# Mutations in a minibinder against the GlpR repressor

The binder covers a largely hydrophobic groove between two β-strands of GlpR, a DNA-binding transcriptional repressor from Gammaproteobacteria, along with the surrounding helices and loops. The 94-residue minibinder lays its single strand in this groove, flanked by its third and fourth helices. All structures and binding effects described here come from computation, and none has been measured.

Target sequence: MAHALLNHSNLRIVTNNLNVANTLMVKEDFRIILAGGELRSRDGGIIGEATLDFISQFRLDFGILGISGIDSDGSLLEFDYHEVRTKRAIIENSRHVMLVVDHSKFGRNAMVNMGSISMVDAVYTDAPPPVSVMQVLTDHHIQLELC

Starting binder: RRRRFRRREFRRFRRLSPRERRRLLRRFARELGLFDGPDPGEIPPSPEAAALRLLFLIELRADEVGLDGEVLVAVTDEGLADILRVFAALARED

A model of the two together, with the target as the first chain:
């Protein structure tokens, strides 16, 4: 059964990161669409206006995101403005947005405000969020899954 | 020759408890040879482990929202890394 799962052919993956593409290439049945643009050698990220325009051509079923920090009011924080722009493009073009974060991100500070956690449809994490964040998730009907 | 996975089979997994889901993911990881000895508590990182966790998450969510057919997903570098961290404990039994 597990080998059948890995050979599933119903999935197309869009990414703006060369390392993501390289990691997922082991799955021959994955159709990987690598967004073109300027390669940032430090982390394999592909950036620029053309990259954002390319992502925006898709009507994505799922956008799967991480984040650098989550403030007590539910603000999503990043260190890099280019990350914010990419994540916003994915959010705006995805039918269902999924945020995956481990517990260390709650209360972690960063410089750039991407927006409210209420922009996502579901949160997947390994520990219960702080009470203030839980309230935001509840108030906005954001699905929470404890893994 | 391997059989292709059908999404309908995965829907039954969505009705499982979190503990049962962790057992299933661990069983899949063992079947794929991602660890050979005693259960390590966590599935060791590898490209195959990342792909397995990503597929597990996507198929569960697709079934939950009623999506049949081909699925188009965007995933960021940080999102994939966090999948590996958040789902690390799925191999462990409580």
């Amino acid at each position: 059964m597990a080998h059948a799962l890995l050979n599933h052919s119903n999935l197309r993956i869009v990414t703006n990161n060369l390392n993501v593409a390289n990691t997922l290439m082991v799955k021959e049945d994955f159709r990987i669409i690598l967004a073109g643009g300027e390669l940032r050698s430090r982390d394999g990220g592909i950036i620029g206006e053309a990259t954002l325009d390319f992502i925006s051509q898709f009507r994505l079923d799922f956008g799967i995101l991480g984040i650098s920090g989550i403030d007590s009011d539910g603000s999503l924080l990043e260190f890099d403005y280019h990350e914010v722009r990419t994540k916003r493009a994915i959010i705006e073009n995805s039918r269902h947005v999924m945020l995956v974060v481990d517990h260390s991100k709650f209360g972690r500070n960063a410089m750039v405000n991407m927006g409210s956690i209420s922009m996502v449809d579901a949160v997947y994490t390994d520990a219960p969020p702080p009470v203030s964040v839980m309230q935001v998730l509840t108030d906005h009907h954001i699905q929470l899954e404890l893994c | 020759r391997r059989r292709r996975f059908r999404r309908r089979e995965f829907r039954r997994f969505r009705r499982l408890s979190p503990r049962e889901r962790r057992r299933l993911l661990r069983r899949f990881a063992r079947e794929l040879g991602l660890f050979d000895g005693p259960d390590p508590g966590e599935i060791p990182p590898s490209p195959e482990a990342a792909a397995l966790r990503l597929l597990f998450l996507i198929e569960l969510r697709a079934d939950e929202v009623g999506l049949d057919g081909e699925v188009l997903v965007a995933v960021t570098d940080e999102g994939l890394a966090d999948i590996l961290r958040v789902f690390a404990a799925l191999a462990r039994e409580d």

All mutations are in the binder. Each mutant is made from and compared with the current lead, initially the starting design.

## 1. Leu55Glu + Gly79Ala

Leu55, in helix 3, rests against target Leu5, Leu6 and Phe30, while Gly79, in helix 4, only grazes target residues 64–66. The pair is predicted to improve binding and becomes the current lead. Glu55 keeps the Leu6 and Phe30 contacts and forms a salt bridge with target Lys27, despite nearby Asp29. Ala79 adds a methyl group against target Ile64 and Leu65. Either change could explain the gain.

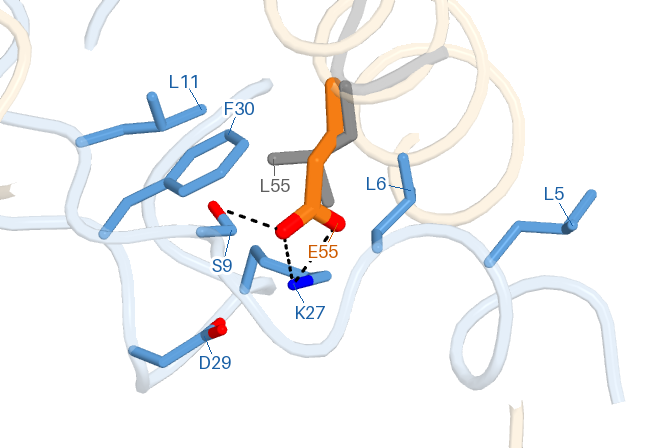
Leu55Glu near target Leu6, Lys27, Asp29 and Phe30, with the old side chain gray, the new one orange and target residues blue. Throughout, dashed lines are the polar contacts of just the one model drawn; some don't hold up in repeat predictions, and the text doesn't count them.

## 2. Arg4Asn + Phe5Ile + Leu72Gln + Ala74Asp

In helix 1, Arg4 and Phe5 contribute little contact. On the strand, Leu72 touches target Arg12, Val14, Phe58 and Leu60, and Ala74 touches Leu60 and Ile90. These mutations are predicted to impair binding severely, and no reliable complex emerges. Burying polar groups, especially a charged aspartate, in the groove is a plausible cause.

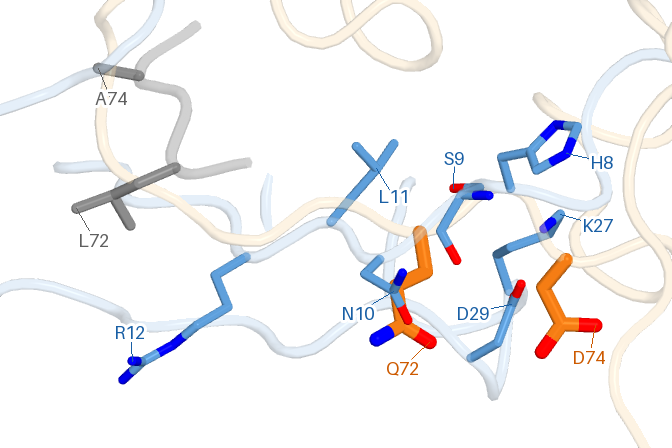
Leu72Gln and Ala74Asp overlaid on the lead's pose, with target Asn10, Leu11 and Arg12.

## 3. Arg61Leu + Ala79Leu

Arg61, in helix 3, lies on target Phe62 and Met98 and hydrogen-bonds to Gln143. Ala79 meets target Ile64 and Leu65. The mutant is predicted to be strongly deleterious and is discarded. The leucines add target Tyr124 and Val100, respectively, but binder Leu57 and Ile58 lose contacts, suggesting that branched bulk unseats helix 3.

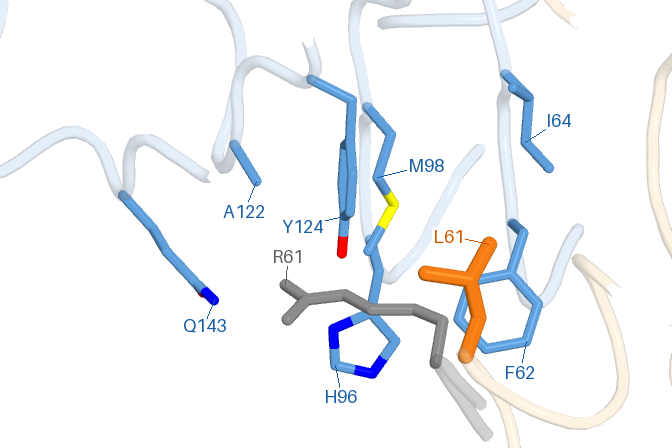
Arg61Leu among target Phe62, Met98, Tyr124 and Gln143.

## 4. Arg61Ile + Val73Met

Arg61 changes again, together with Val73, a strand residue touching target Phe62 and Ile64. Binding is predicted to weaken greatly, so the lead stands. Ile61 retains the Phe62 and Met98 contacts, while Met73 trades target Ile64 for Ile13. Helix 3 again loses packing, so side-chain shape may matter more than hydrophobicity here.

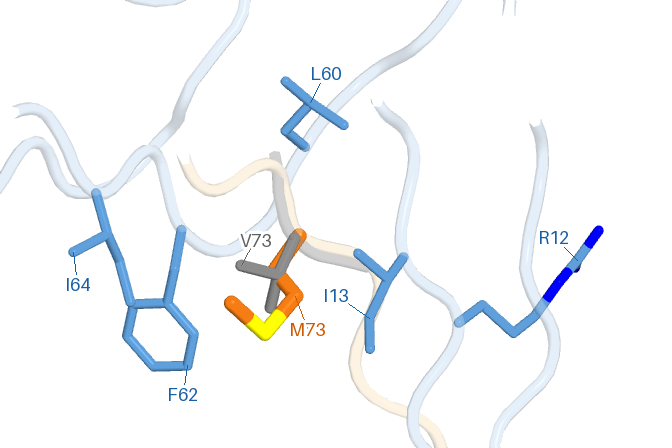
Val73Met beside target Ile13, Phe62 and Ile64.

## 5. Phe28Trp + Leu34Met + Phe56Met + Ala79Phe

Phe28 and Phe56 contact target Leu5 and Leu6, respectively, Leu34 has no stable partner, and Ala79 sits on target Ile64 and Leu65. The set is predicted to impair binding sharply and is dropped. Trp28 loses its contact, Met56 nearly does, and Phe79 shifts to target Gly66 and Ile67. Neighboring binder Thr76 also loses contacts, hinting that position 79 has little room.

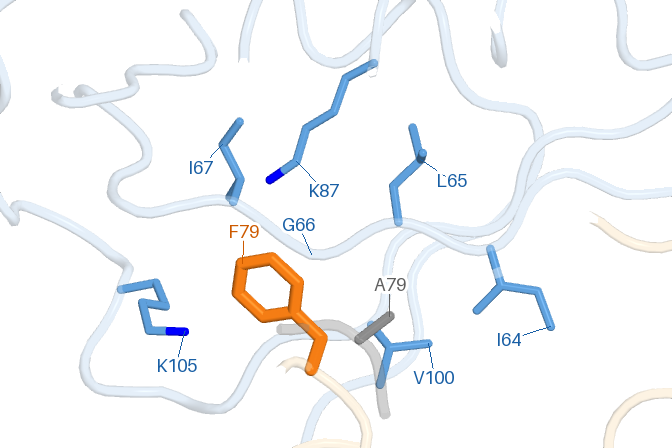
Ala79Phe near target Ile64, Leu65, Gly66 and Ile67.

## 6. Phe28Ile + Ala51Trp + Gly69Leu + Ile83Trp

Phe28 touches target Leu5, Ala51 meets Lys27 and Phe30, Gly69 brushes Asn10, and Ile83 rests on Val100. This combination is predicted to be highly deleterious, with no dependable binding pose. The two tryptophans may overfill the helix contacts, although neither is tested alone.

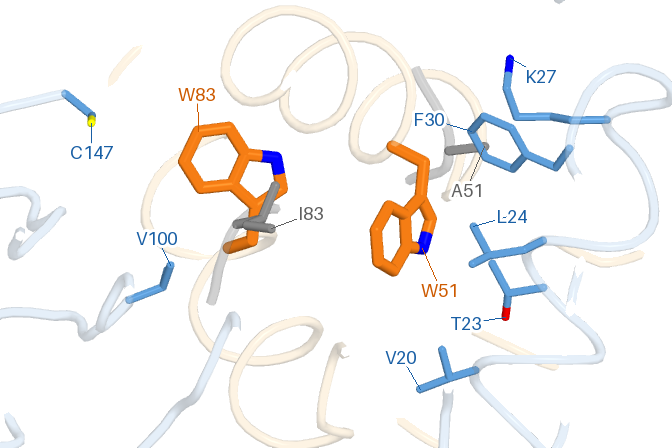
Ala51Trp and Ile83Trp with target Lys27, Phe30 and Val100.

## 7. Gly69Ser + Val75Leu

Loop residue Gly69 skims target Asn10, and Val75, at the strand's end, contacts target Ile64. The changes are predicted to weaken binding and are not kept. Ser69 finds no partner. Leu75 makes backbone hydrogen bonds to target Val14 and Thr15, but binder Thr76 loses its own to Ile64. Leucine may distort the strand, or the loop may need glycine's flexibility.

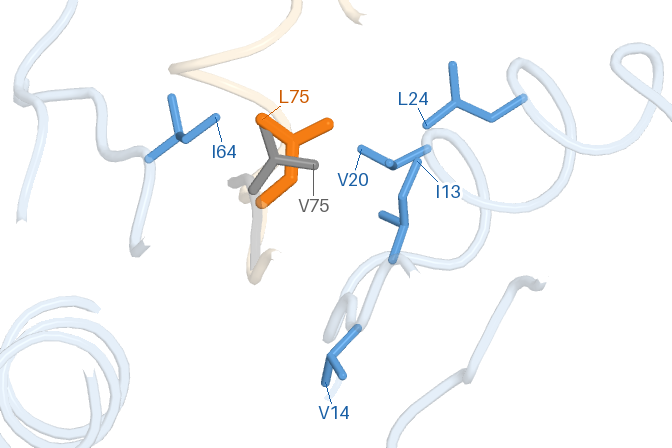
Val75Leu near target Val14, Val20 and Ile64.

## 8. Phe10Asn + Glu55Asp + Ala74Leu + Ala89Gln

Phe10 and Ala89 make little or no contact, Glu55 pairs with target Lys27, and Ala74 faces target Leu60 and Ile90. The net effect is predicted to be neutral, and the lead is retained. Asp55 preserves the salt bridge, Gln89 meets target Cys147, and Leu74 additionally reaches target Val14 and Ile55. Position 74 apparently has room for a larger nonpolar group.

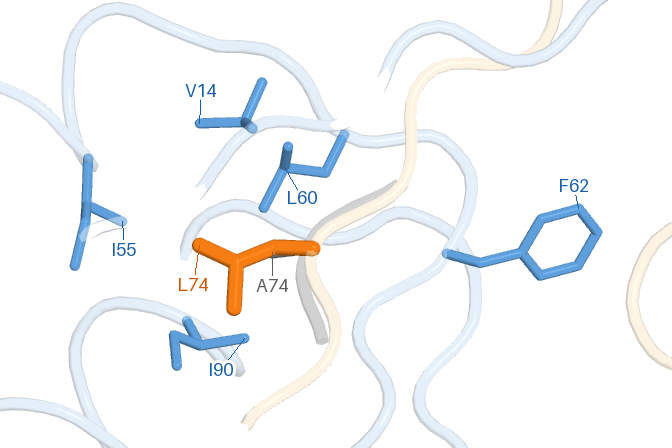
Ala74Leu among target Val14, Ile55, Leu60 and Ile90.

## 9. Glu70Gln + Leu90Asn

Glu70, just before the strand, forms a salt bridge with target Arg12. Leu90, in helix 4, touches target Cys147. Binding is predicted to stay about the same, and neither mutation is adopted. Gln70 hydrogen-bonds to Arg12, and Asn90 to the backbone of target Leu146 and Cys147, so these peripheral sites seem to accept polar substitutes.

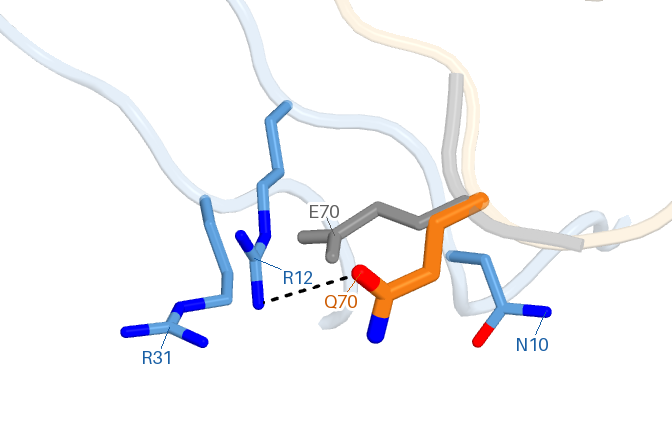
Glu70Gln beside target Asn10, Arg12 and Arg31.

## 10. Ile58Phe + Glu70Tyr

Ile58 points from helix 3 toward target Leu11, Phe62 and Ile64, while Glu70 contacts target Asn10 and Arg12. The pair is predicted to weaken binding drastically, leaving no credible complex. Because glutamine is tolerated at 70, crowding by either aromatic ring is a likelier cause than lost charge.

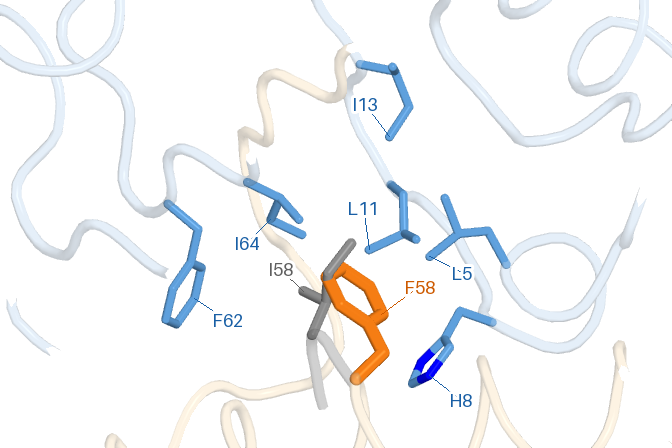
Ile58Phe with target Leu11, Phe62 and Ile64.

## 11. Val65Ile + Asp77Tyr

Val65, late in helix 3, touches target Phe62 and His96. Asp77, opening helix 4, hydrogen-bonds to target Asn17. This mutant is predicted to be deleterious and is set aside. Ile65 keeps the same partners, whereas Tyr77 spreads onto target Asn19 and Val20 but gives up the hydrogen bond, which the added packing may not repay.

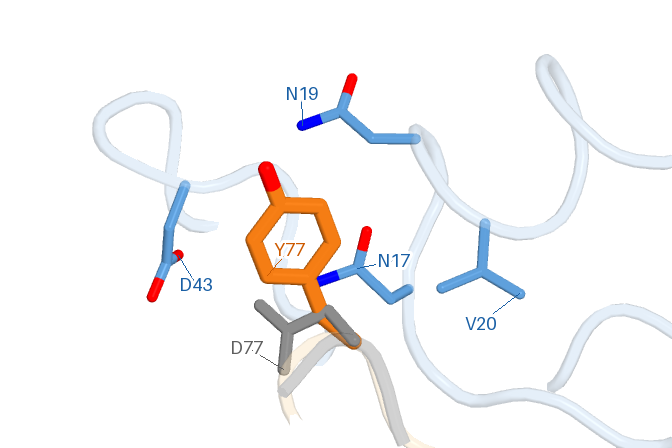
Asp77Tyr near target Asn17, Asn19, Val20 and Asp43.

## 12. Ile58Val + Val75Ile

Both original residues contact target Ile64, and Ile58 also meets Leu11 and Phe62. The exchange is predicted to be neutral, leaving the lead unchanged. Val58 loses Ile64, while Ile75 retains it and makes backbone hydrogen bonds to target Val14 and Thr15. Both positions appear to tolerate small changes that preserve β-branching.

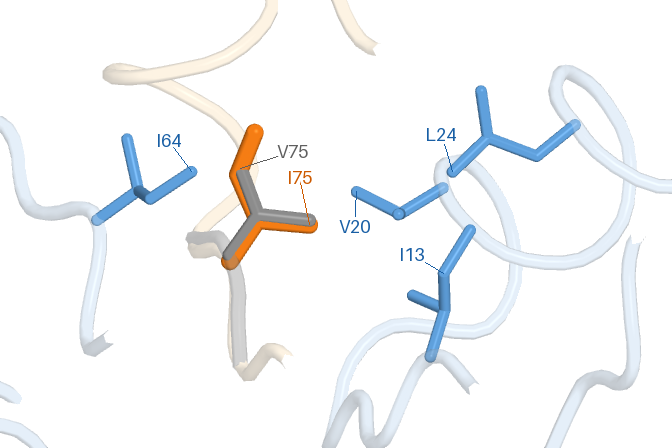
Val75Ile among target Ile13, Val20, Leu24 and Ile64.

## 13. Glu55Arg + Glu78Asp

Glu55 pairs with target Lys27 but lies near Asp29. Binder Glu78, in helix 4, pairs with target Lys87 but is close to the target's Glu78 and Glu83. The mutations are predicted to strengthen binding, giving a new lead. Arg55 exchanges its salt bridge for a hydrogen bond to the target His8 backbone. Asp78 keeps Lys87, moves clear of Glu83 and hydrogen-bonds to the backbone of target Gly66 and Ile67. Reduced repulsion and the new bonds may both contribute.

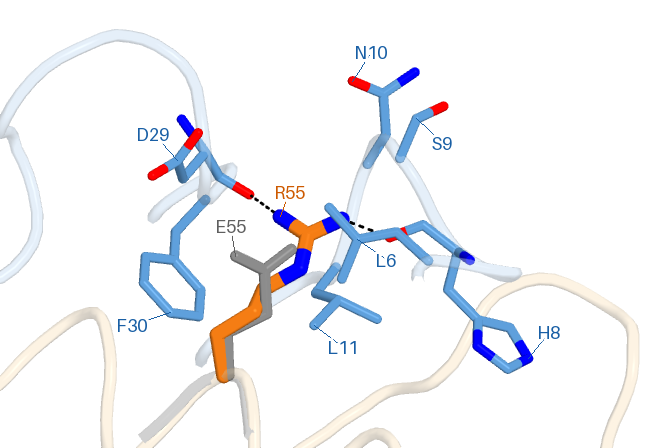
Glu55Arg near target Leu6, His8, Leu11 and Asp29.

## 14. Leu57Tyr + Val71Lys

Leu57, in helix 3, contacts target Ile64, Met98 and Tyr124. Val71 begins the strand against target His8, Leu11, Asp61 and Phe62. The pair is predicted to impair binding and is not carried forward. Tyr57 abandons its hydrophobic patch for target Cys147, and Lys71 forms no salt bridge with Asp61. Poorer nonpolar packing is the probable cost.

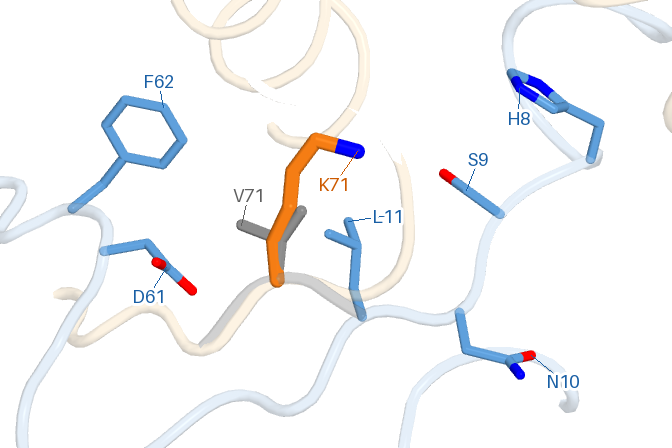
Val71Lys beside target His8, Leu11, Asp61 and Phe62.

## 15. Arg55Glu + Arg61Ala + Val65Trp + Asp82Ala

Arg55 and Arg61 hydrogen-bond to target His8 and Gln143, respectively, and Val65 touches target Phe62 and His96. Asp82, in helix 4, pairs with target Lys105 but lies near Asp102. Together the changes are predicted to be beneficial, and this mutant becomes the lead. Glu55 restores the Lys27 salt bridge. Trp65 hydrogen-bonds to His96 and extends to target Asp121, perhaps given room by Ala61, one helical turn away. Ala82 stays on target Val100, shedding both the salt bridge and the repulsion. No single mutation can be credited, but Arg61's hydrogen bond appears dispensable.

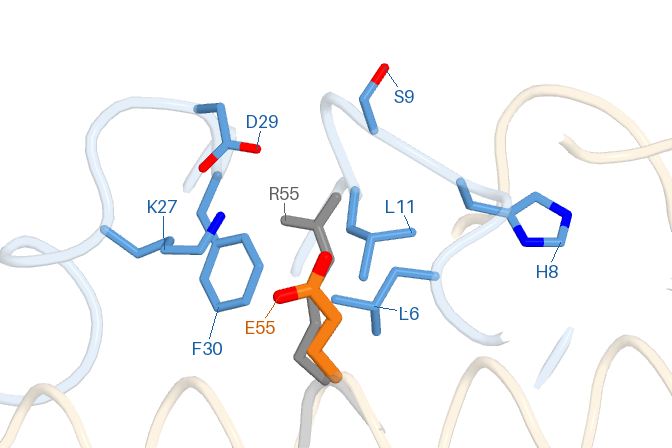
Arg55Glu near target Leu6, Lys27 and Asp29.

## 16. Leu72Glu + Leu90Gln

Leu72 lies against target Arg12, Phe58 and Leu60, and Leu90 against target Cys147. Binding is predicted to weaken, so the lead is kept. Glu72 gains a salt bridge with Arg12 but brings charge to a nonpolar patch, probably at a desolvation cost. Gln90 loses Cys147, and binder Arg21 and Arg22 also release the target's C-terminal end.

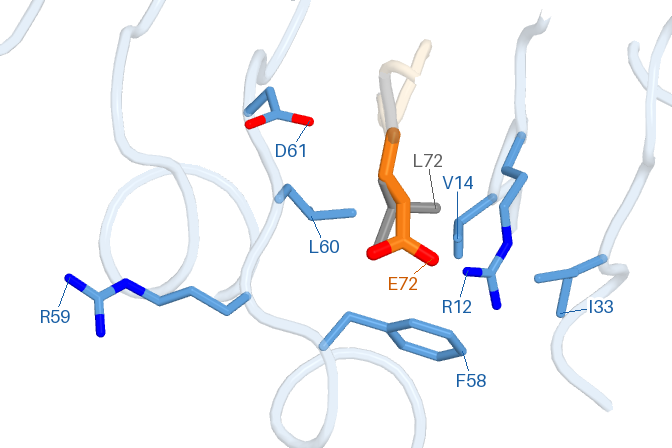
Leu72Glu among target Arg12, Phe58 and Leu60.

## Final design and interface preferences

Mutant 15 is the best design overall and is predicted to bind far more strongly than the start, with a confidently modelled interface. It carries Leu55Glu + Arg61Ala + Val65Trp + Glu78Asp + Gly79Ala + Asp82Ala.

Final binder: RRRRFRRREFRRFRRLSPRERRRLLRRFARELGLFDGPDPGEIPPSPEAAALRLEFLIELAADEWGLDGEVLVAVTDDALAAILRVFAALARED

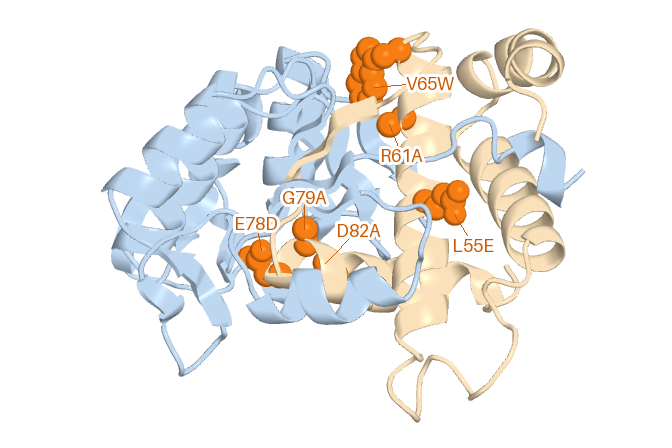
The final complex, with the target pale blue, the binder pale orange and side chains that differ from the start as orange spheres.

The predictions favor a nonpolar strand at binder positions 71–75, with its backbone paired to target residues 12–14 and 62–64. Leucine suits 72, valine 71 and 73, alanine or leucine 74, and valine or isoleucine 75. In helix 3, they favor Leu57 and isoleucine or valine at 58, plus Ala61 with Trp65 over target Phe62. Helix 4 fares best with Asp77 beside target Asn17, Asp78 beside target Lys87, and alanine at 79 and 82. Positions 55 and 70 accept several polar side chains.

Since mutations always come in groups, the warnings are inferences. The predictions disfavor polar or charged side chains in the strand, aromatic rings at 57 and 58, branched side chains at 61, and bulk at 51, 79 and 83.